# A nanobody on a bacterial FeS-binding protein

The surface we are looking at belongs to a bacterial FeS-binding protein. Our nanobody covers one side of a helix, which carries both charged and hydrophobic side chains, along with the neighbouring strands and a loop.

Here is the target: MSNVRIHLTFPDIESRKPVIYEMGKTYNVITNIRRADMTEKTGWMDLEISGSDVDIDKAIDYLKNKKIMVSPIEGDVIE

And here is the starting nanobody: QVQLVESGGGLVQAGGSLRLSCAASRSDILFHRMGWYRQAPGKQRELVADIRITGSANYADSVKGRFTIARDNAKNTAYLQMNSLKPEDTAVYYCNARESSSPDNELWGQGTQVTVSS

Co-folded model of the target and the binder:
């Protein structure tokens, strides 16, 4: 069981609605929204994803394929 | 366009240590994997180590226990600590990063020479 925190930037309101739910249903991962700020035009969230390394890779691929920007959280160091 | 910038190579005596760094030119991209391959003259390029976004690492058998890979996701940088270096570790070391689980989205650094003298 691995864990990762990521920053998501949504390009428009249409890309947001069921994405985290659908990702959690489709891939064997557990998600936790840590912070979010959503407006009608743009939005972002900090998401925690838990699961196997393979499932986390697939989940992140899913987000990228939806044209959601996936970036590191500032100050997040993995050693 | 994203580039990988490598540093830390050089000449070292057997038993010595070197630390390689590989930094992405952009900080807003999160790589699924970062790592190093190496290629000695007349040999095929081989995986040395890689590290997933979660921090899970994989090592070639020939370097286990001597090399340690780490990544700093906030700086989009990976580090390879190479200890107990042997002349057989002499090679050009290439940083590699993947933007997806597919190998089609790979980036390569320019390579850095590591030379281990006896």

Every structure and every change in binding here is a computed prediction, not an observation. Numbering runs sequentially along each chain, with no antibody scheme. Substitutions are always in the binder, and each mutant is built on and compared with the best design so far, the incumbent.

## 1. Ser101→Asn

Predicted engagement of the target wanes with Ser101→Asn, in CDR3. The serine hydrogen-bonds to target Asp61 through both backbone and side chain, whereas asparagine only grazes Asp61 and Asn65. Binder His32 also loses its bond to Asp61. The small hydroxyl seems to fit where a longer amide does not.

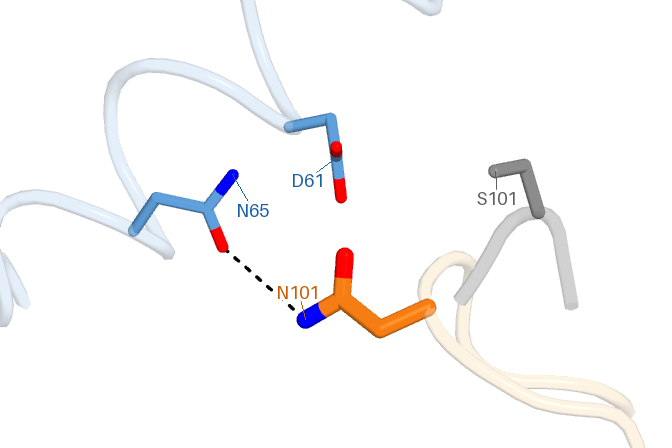
Ser101→Asn by target Asp61 and Asn65, with the old binder laid onto the new pose, the old side chain gray, the new one orange and the target blue. Throughout, dashed lines are the polar contacts of just the one model drawn; the description keeps to bonds found in a majority of the models.

## 2. Glu99→Leu

The sequence containing Glu99→Leu is expected to bind about as tightly as the incumbent. This CDR3 residue hydrogen-bonds to target Lys64 through its backbone, which leucine does equally well. The acidic side chain appears dispensable, but we keep the incumbent.

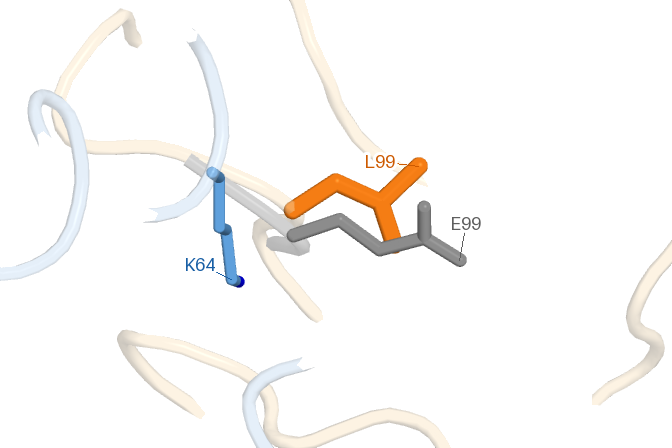
Glu99→Leu beside target Lys64.

## 3. Ser27→Gly, Leu30→Phe, Thr54→His, Ser101→Arg

Introduce Ser27→Gly, Leu30→Phe, Thr54→His and Ser101→Arg, and you get a steep decline in predicted binding. The model cannot place this mutant reliably. In the incumbent, CDR1's Leu30 lies against a hydrophobic patch, while CDR2's Thr54 and CDR3's Ser101 bond to target Asp53 and Asp61. All three grow bulkier, so crowding is plausible, though we cannot single out a culprit.

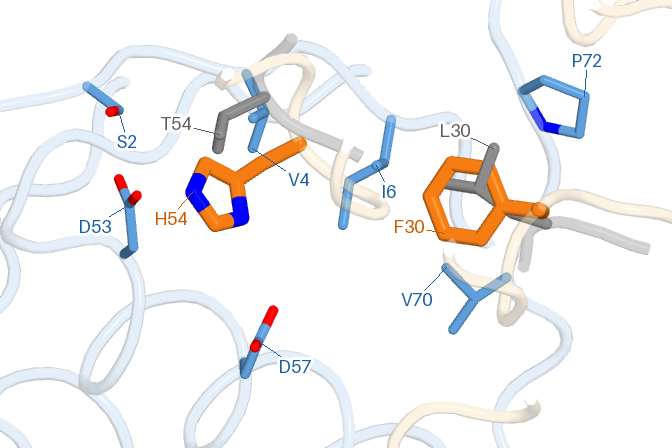
Leu30→Phe and Thr54→His, with target residues including Val4, Ile6, Asp53 and Val70.

## 4. Leu30→Phe

According to the prediction, Leu30→Phe alone binds worse than the incumbent. Leucine nestles against target Ile6, Val70, Ser71 and Pro72. The ring keeps Ile6 and Val70 but trades the others for Ile60 and Lys64, and binder Ile53 loses touch with Ile60. Both side chains are hydrophobic, so shape probably matters here.

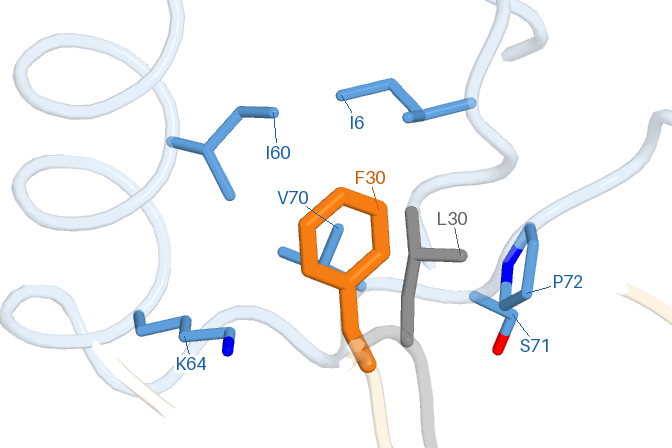
Leu30→Phe among target Ile6, Ile60, Lys64, Val70, Ser71 and Pro72.

## 5. Ile53→Val

With Ile53→Val in CDR2, the modelled binder holds the target about as firmly. Isoleucine reaches target Val4 and Ile60, while the shorter valine reaches only Val4. The Ile60 contact apparently adds little, and the incumbent stays.

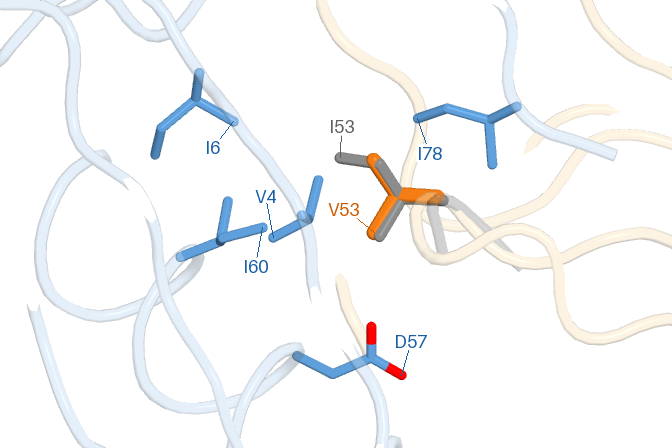
Ile53→Val near target Val4, Ile6 and Ile60.

## 6. Arg52→Ile

Predicted engagement falls sharply with Arg52→Ile. This CDR2 arginine rests against target Asp53 and forms a salt bridge with Asp57, and the mutant has no dependable docked position. A branched hydrocarbon offers these carboxylates no partner and may shut water out too.

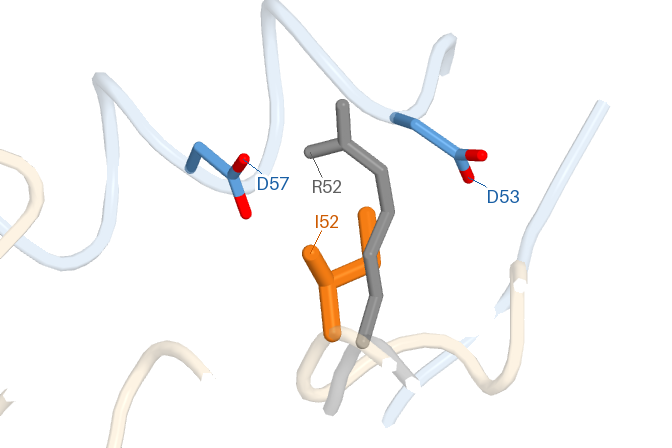
Arg52→Ile facing target Asp53 and Asp57.

## 7. Ile29→Val, Thr54→Leu, Glu99→Asp, Ser100→Pro

The sequence containing Ile29→Val, Thr54→Leu, Glu99→Asp and Ser100→Pro is predicted to bind far more loosely, and its placement is uncertain. Leucine removes the CDR2 hydroxyl that bonds to target Asp53, and proline may constrain CDR3 where its backbone meets the helix. Either could hurt, but this mutant cannot separate them from the milder substitutions.

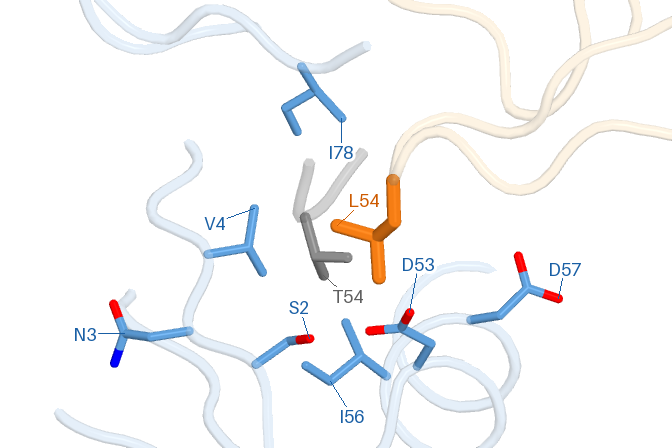
Thr54→Leu, with target residues including Ser2, Asp53 and Ile56.

## 8. Arg52→Ala

Introduce Arg52→Ala and you get a decline in computed binding. The salt bridge to target Asp57 disappears, and alanine only brushes Asp53. The penalty is smaller than with isoleucine, suggesting that an empty space beside these acids costs less than hydrophobic bulk.

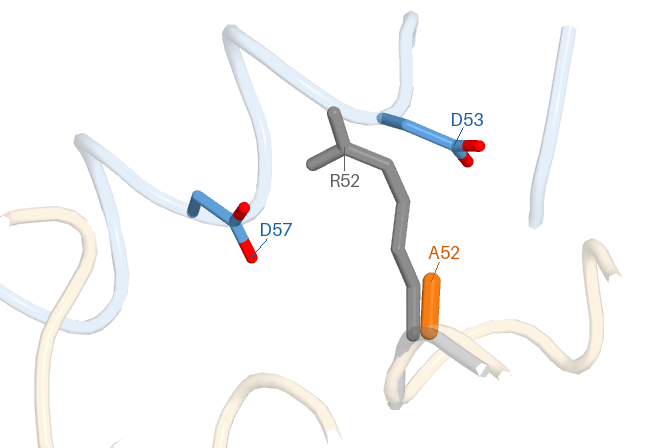
Arg52→Ala opposite target Asp53 and Asp57.

## 9. Asp28→Gly, Ile29→Gly, Arg52→Lys, Ser56→Asp

The prediction has Asp28→Gly, Ile29→Gly, Arg52→Lys and Ser56→Asp together binding far worse than the incumbent. No trustworthy complex emerges. Lysine keeps the positive charge, but CDR2's Ser56, which bonded to target Asp53, becomes an acid that might repel it. The paired glycines could also loosen CDR1, so we cannot judge lysine itself.

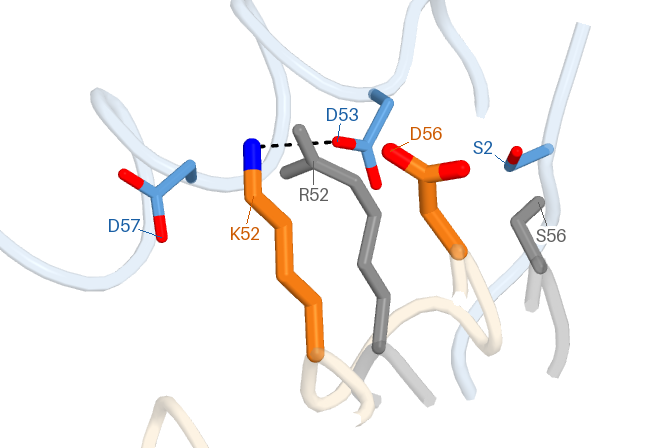
Arg52→Lys and Ser56→Asp near target Ser2, Asp53 and Asp57.

## 10. Arg52→His

With Arg52→His, the binder is predicted to hold the target more firmly. Histidine lies against both target Asp53 and Asp57, and a hydrogen bond to Asp57 replaces the salt bridge. Set beside isoleucine and alanine, this suggests that a snug hydrogen-bonding partner matters more than a full positive charge. This mutant becomes the incumbent.

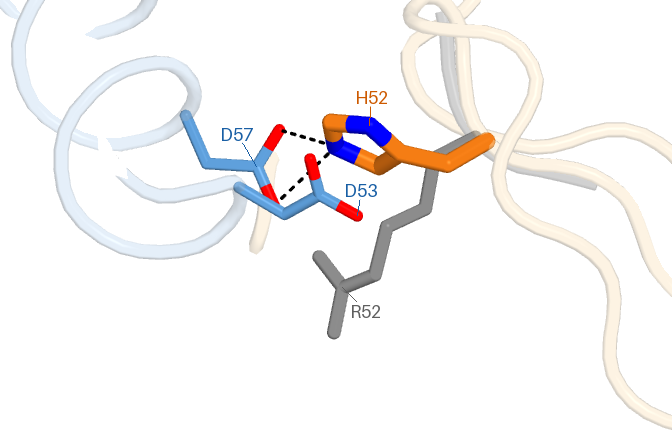
Arg52→His beside target Asp53 and Asp57.

## 11. Ile29→Phe

Modelled engagement persists essentially unchanged with Ile29→Phe. This CDR1 isoleucine skims target Pro72, and the ring merely skims Val70 and Ser71 as well. Binder Ile53 regains target Ile60, a contact lost in the previous step, while binder Leu30 loses Ile6. We do not carry this substitution forward.

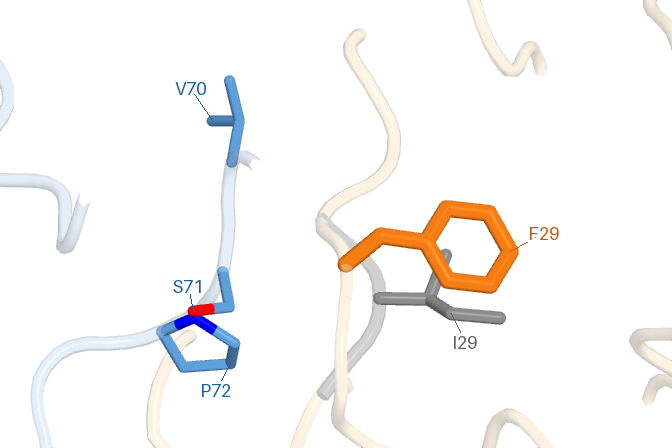
Ile29→Phe near target Val70, Ser71 and Pro72.

## 12. Leu30→Ile, His32→Asn, Gly55→Leu, Glu99→Arg

The sequence containing Leu30→Ile, His32→Asn, Gly55→Leu and Glu99→Arg is expected to bind more loosely. In CDR1, isoleucine gives up target Ile6 and the backbone bond to Lys64, while asparagine keeps Asp57 but loses Ile60, Asp61 and Lys64. CDR2's new leucine finds no lasting partner, and CDR3's arginine brings positive charge near Lys64. The cost may well be shared.

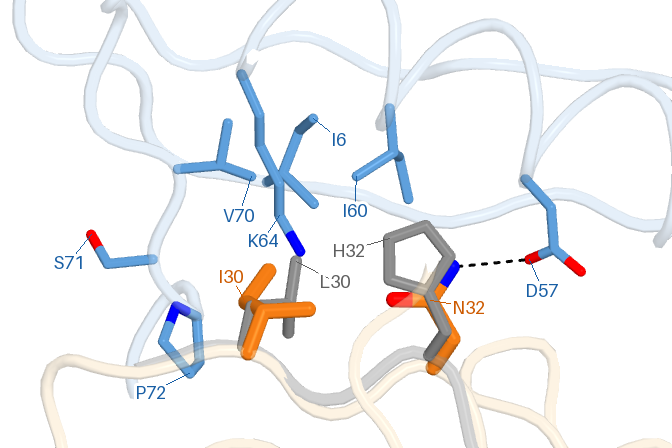
Leu30→Ile and His32→Asn, with target residues including Ile6, Asp57, Ile60 and Lys64.

## 13. Ser100→Tyr

Introduce Ser100→Tyr and you get an improvement in predicted binding. This CDR3 serine hardly reaches target Asp61. Tyrosine lies along Asp57, Ile60 and Lys64 and hydrogen-bonds to Asp57, a ring with a polar tip suiting this partly greasy, partly charged helix. That seems to outweigh binder His32 losing its hold on Asp57 and binder Leu30 its backbone bond to Lys64. We have a new incumbent.

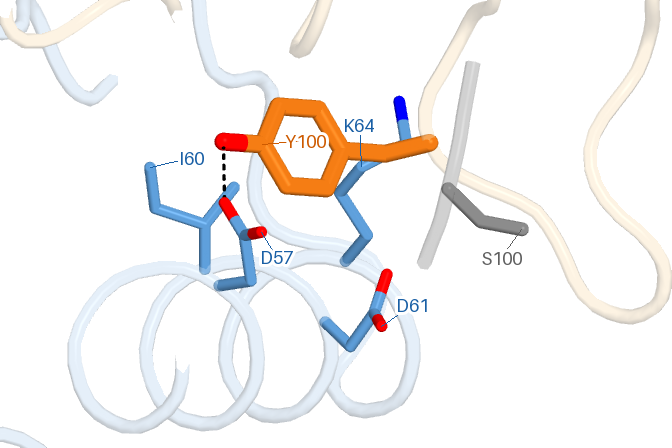
Ser100→Tyr by target Asp57, Ile60, Asp61 and Lys64.

## 14. Ile29→Leu, His52→Phe, Thr54→Ser, Ser56→Ala

According to the prediction, Ile29→Leu, His52→Phe, Thr54→Ser and Ser56→Ala together bind far worse than the incumbent. The model settles on no clear arrangement. Phenylalanine cannot make histidine's hydrogen bond to target Asp57, nor alanine the serine's bond to Asp53. Stripping polar groups from CDR2 is a likely explanation, though no substitution is isolated.

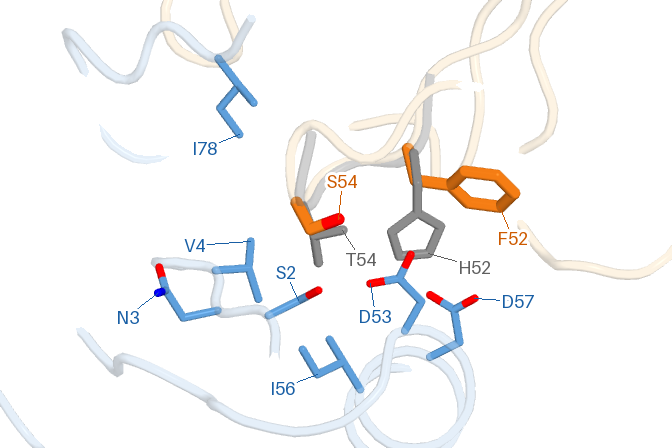
Thr54→Ser and His52→Phe, with the mutant laid onto the earlier design's pose, near target Ser2, Asp53, Ile56 and Asp57.

## 15. His32→Arg, Ser56→Asn, Arg98→Leu, Glu99→Leu

With His32→Arg, Ser56→Asn, Arg98→Leu and Glu99→Leu, the modelled binder holds the target more firmly. CDR1's His32 has only a glancing contact with target Asp57 by now, whereas arginine rests on it and forms a salt bridge with Asp61. CDR2's asparagine keeps the bond to Asp53 and adds one to target Ser2.

Neither CDR3 position contacts the target consistently, before or after. The new polar contacts are a tempting explanation, but the credit belongs to the set, and all four substitutions enter the incumbent.

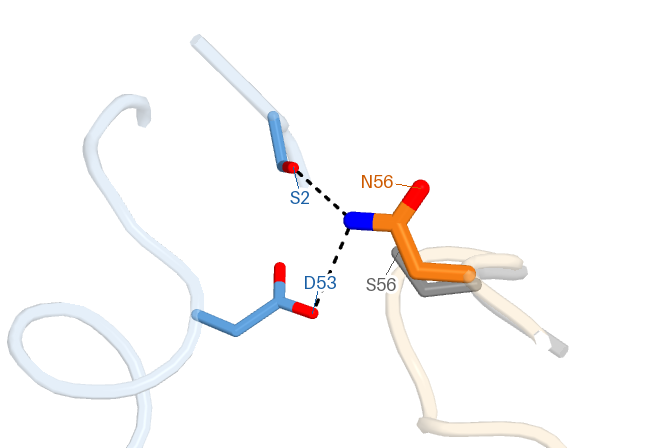
Ser56→Asn beside target Ser2 and Asp53.

## 16. Pro103→Arg

Predicted engagement stays about level with Pro103→Arg. Neither side chain at this CDR3 position keeps contact with the target, so the added charge presumably has nothing to act on. The incumbent stands.

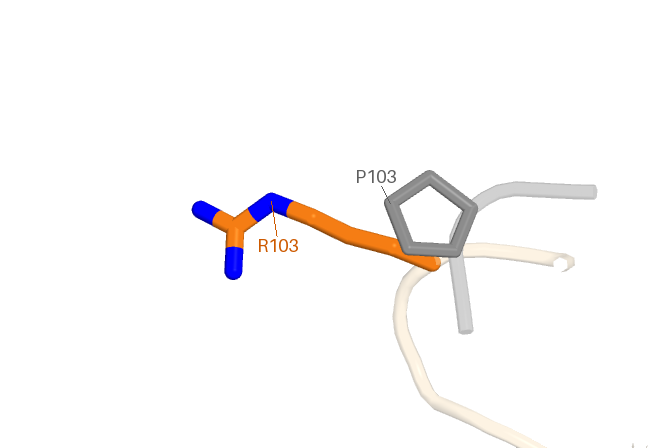
Pro103→Arg, with no target residue close enough to draw.

## 17. Ser27→Asn, Leu30→Asn, Ile53→Asn, Tyr100→Gly

The sequence containing Ser27→Asn, Leu30→Asn, Ile53→Asn and Tyr100→Gly is computed to bind far more loosely, with no reliable docking. Polar amides replace Leu30, on the patch around target Ile6 and Val70, and Ile53, against target Val4. Glycine removes the ring that covers Ile60. Together they probably sacrifice much of the hydrophobic interface.

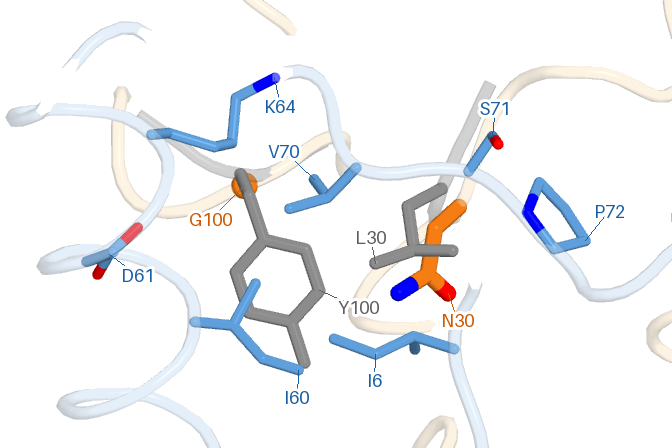
Leu30→Asn and Tyr100→Gly, with the mutant laid onto the earlier design's pose, near target Ile6, Ile60, Lys64 and Val70.

## 18. Ser27→Asp, Ile29→Leu, Leu30→Trp, Tyr100→Asp

Introduce Ser27→Asp, Ile29→Leu, Leu30→Trp and Tyr100→Asp, and you get a steep drop in predicted binding. The binder shifts, and its residues 27 and 29 lose their light touch on target Pro72. Tryptophan still covers the hydrophobic patch, exchanging Ile60 for Val4. Aspartate gives up tyrosine's contacts and only grazes Asp61, while binder Arg32 ends up near the positive target Lys64. Bulk and misplaced charge may both contribute.

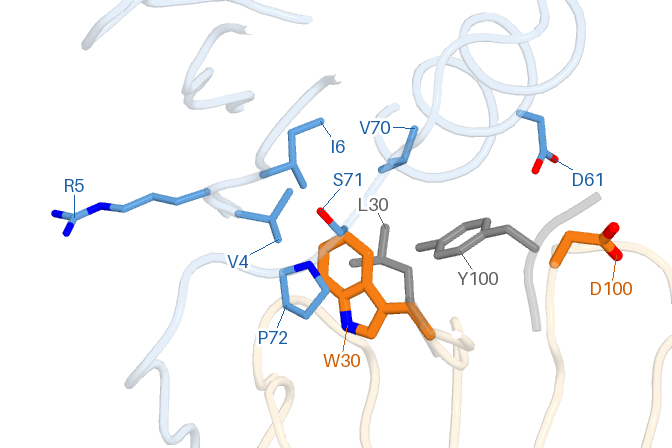
Leu30→Trp and Tyr100→Asp, with target residues including Val4, Ile6, Asp61 and Val70.

## What this target wants

The best design is mutant 15, carrying His32→Arg, Arg52→His, Ser56→Asn, Arg98→Leu, Glu99→Leu and Ser100→Tyr. It is predicted to bind far better than the starting nanobody, and the model is confident of its interface.

Its sequence is: QVQLVESGGGLVQAGGSLRLSCAASRSDILFRRMGWYRQAPGKQRELVADIHITGNANYADSVKGRFTIARDNAKNTAYLQMNSLKPEDTAVYYCNALLYSSPDNELWGQGTQVTVSS

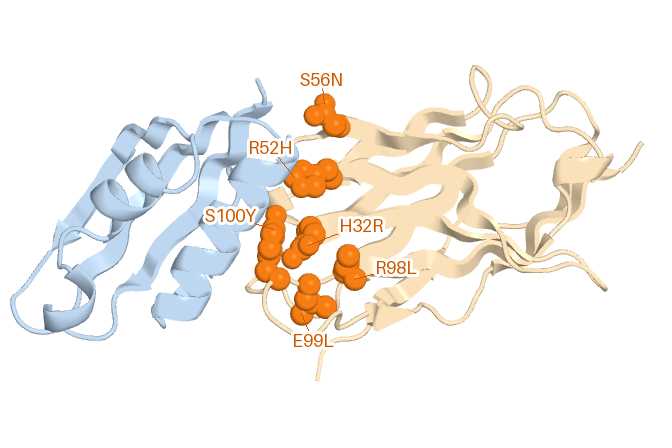
The final complex, with the target pale blue, the binder pale orange and the side chains that differ from the start as orange spheres.

Along the target's acidic stripe, the predictions favor well-fitted hydrogen-bond donors. Binder His52 serves Asp57, Thr54 and Asn56 serve Asp53, and Ser101 and Arg32 serve Asp61. Of these, histidine at 52 and serine at 101 have support from single substitutions.

Beside that stripe they favor hydrophobic contact of the right shape: leucine at binder position 30 against target Ile6, Ile60 and Val70 through Pro72, and isoleucine or valine at 53 against Val4. Tyrosine at 100 joins the two chemistries, covering target Ile60 and Lys64 while bonding to Asp57. Binder positions 29, 99 and 103 each tolerate the one substitution tried there alone.

The predictions argue against a nonpolar side chain at 52, phenylalanine at 30 and asparagine at 101. Less certainly, since the evidence comes from combined substitutions, they also discourage acids facing the target's aspartates, positive charge beside its Lys64, and polar groups on its hydrophobic patch.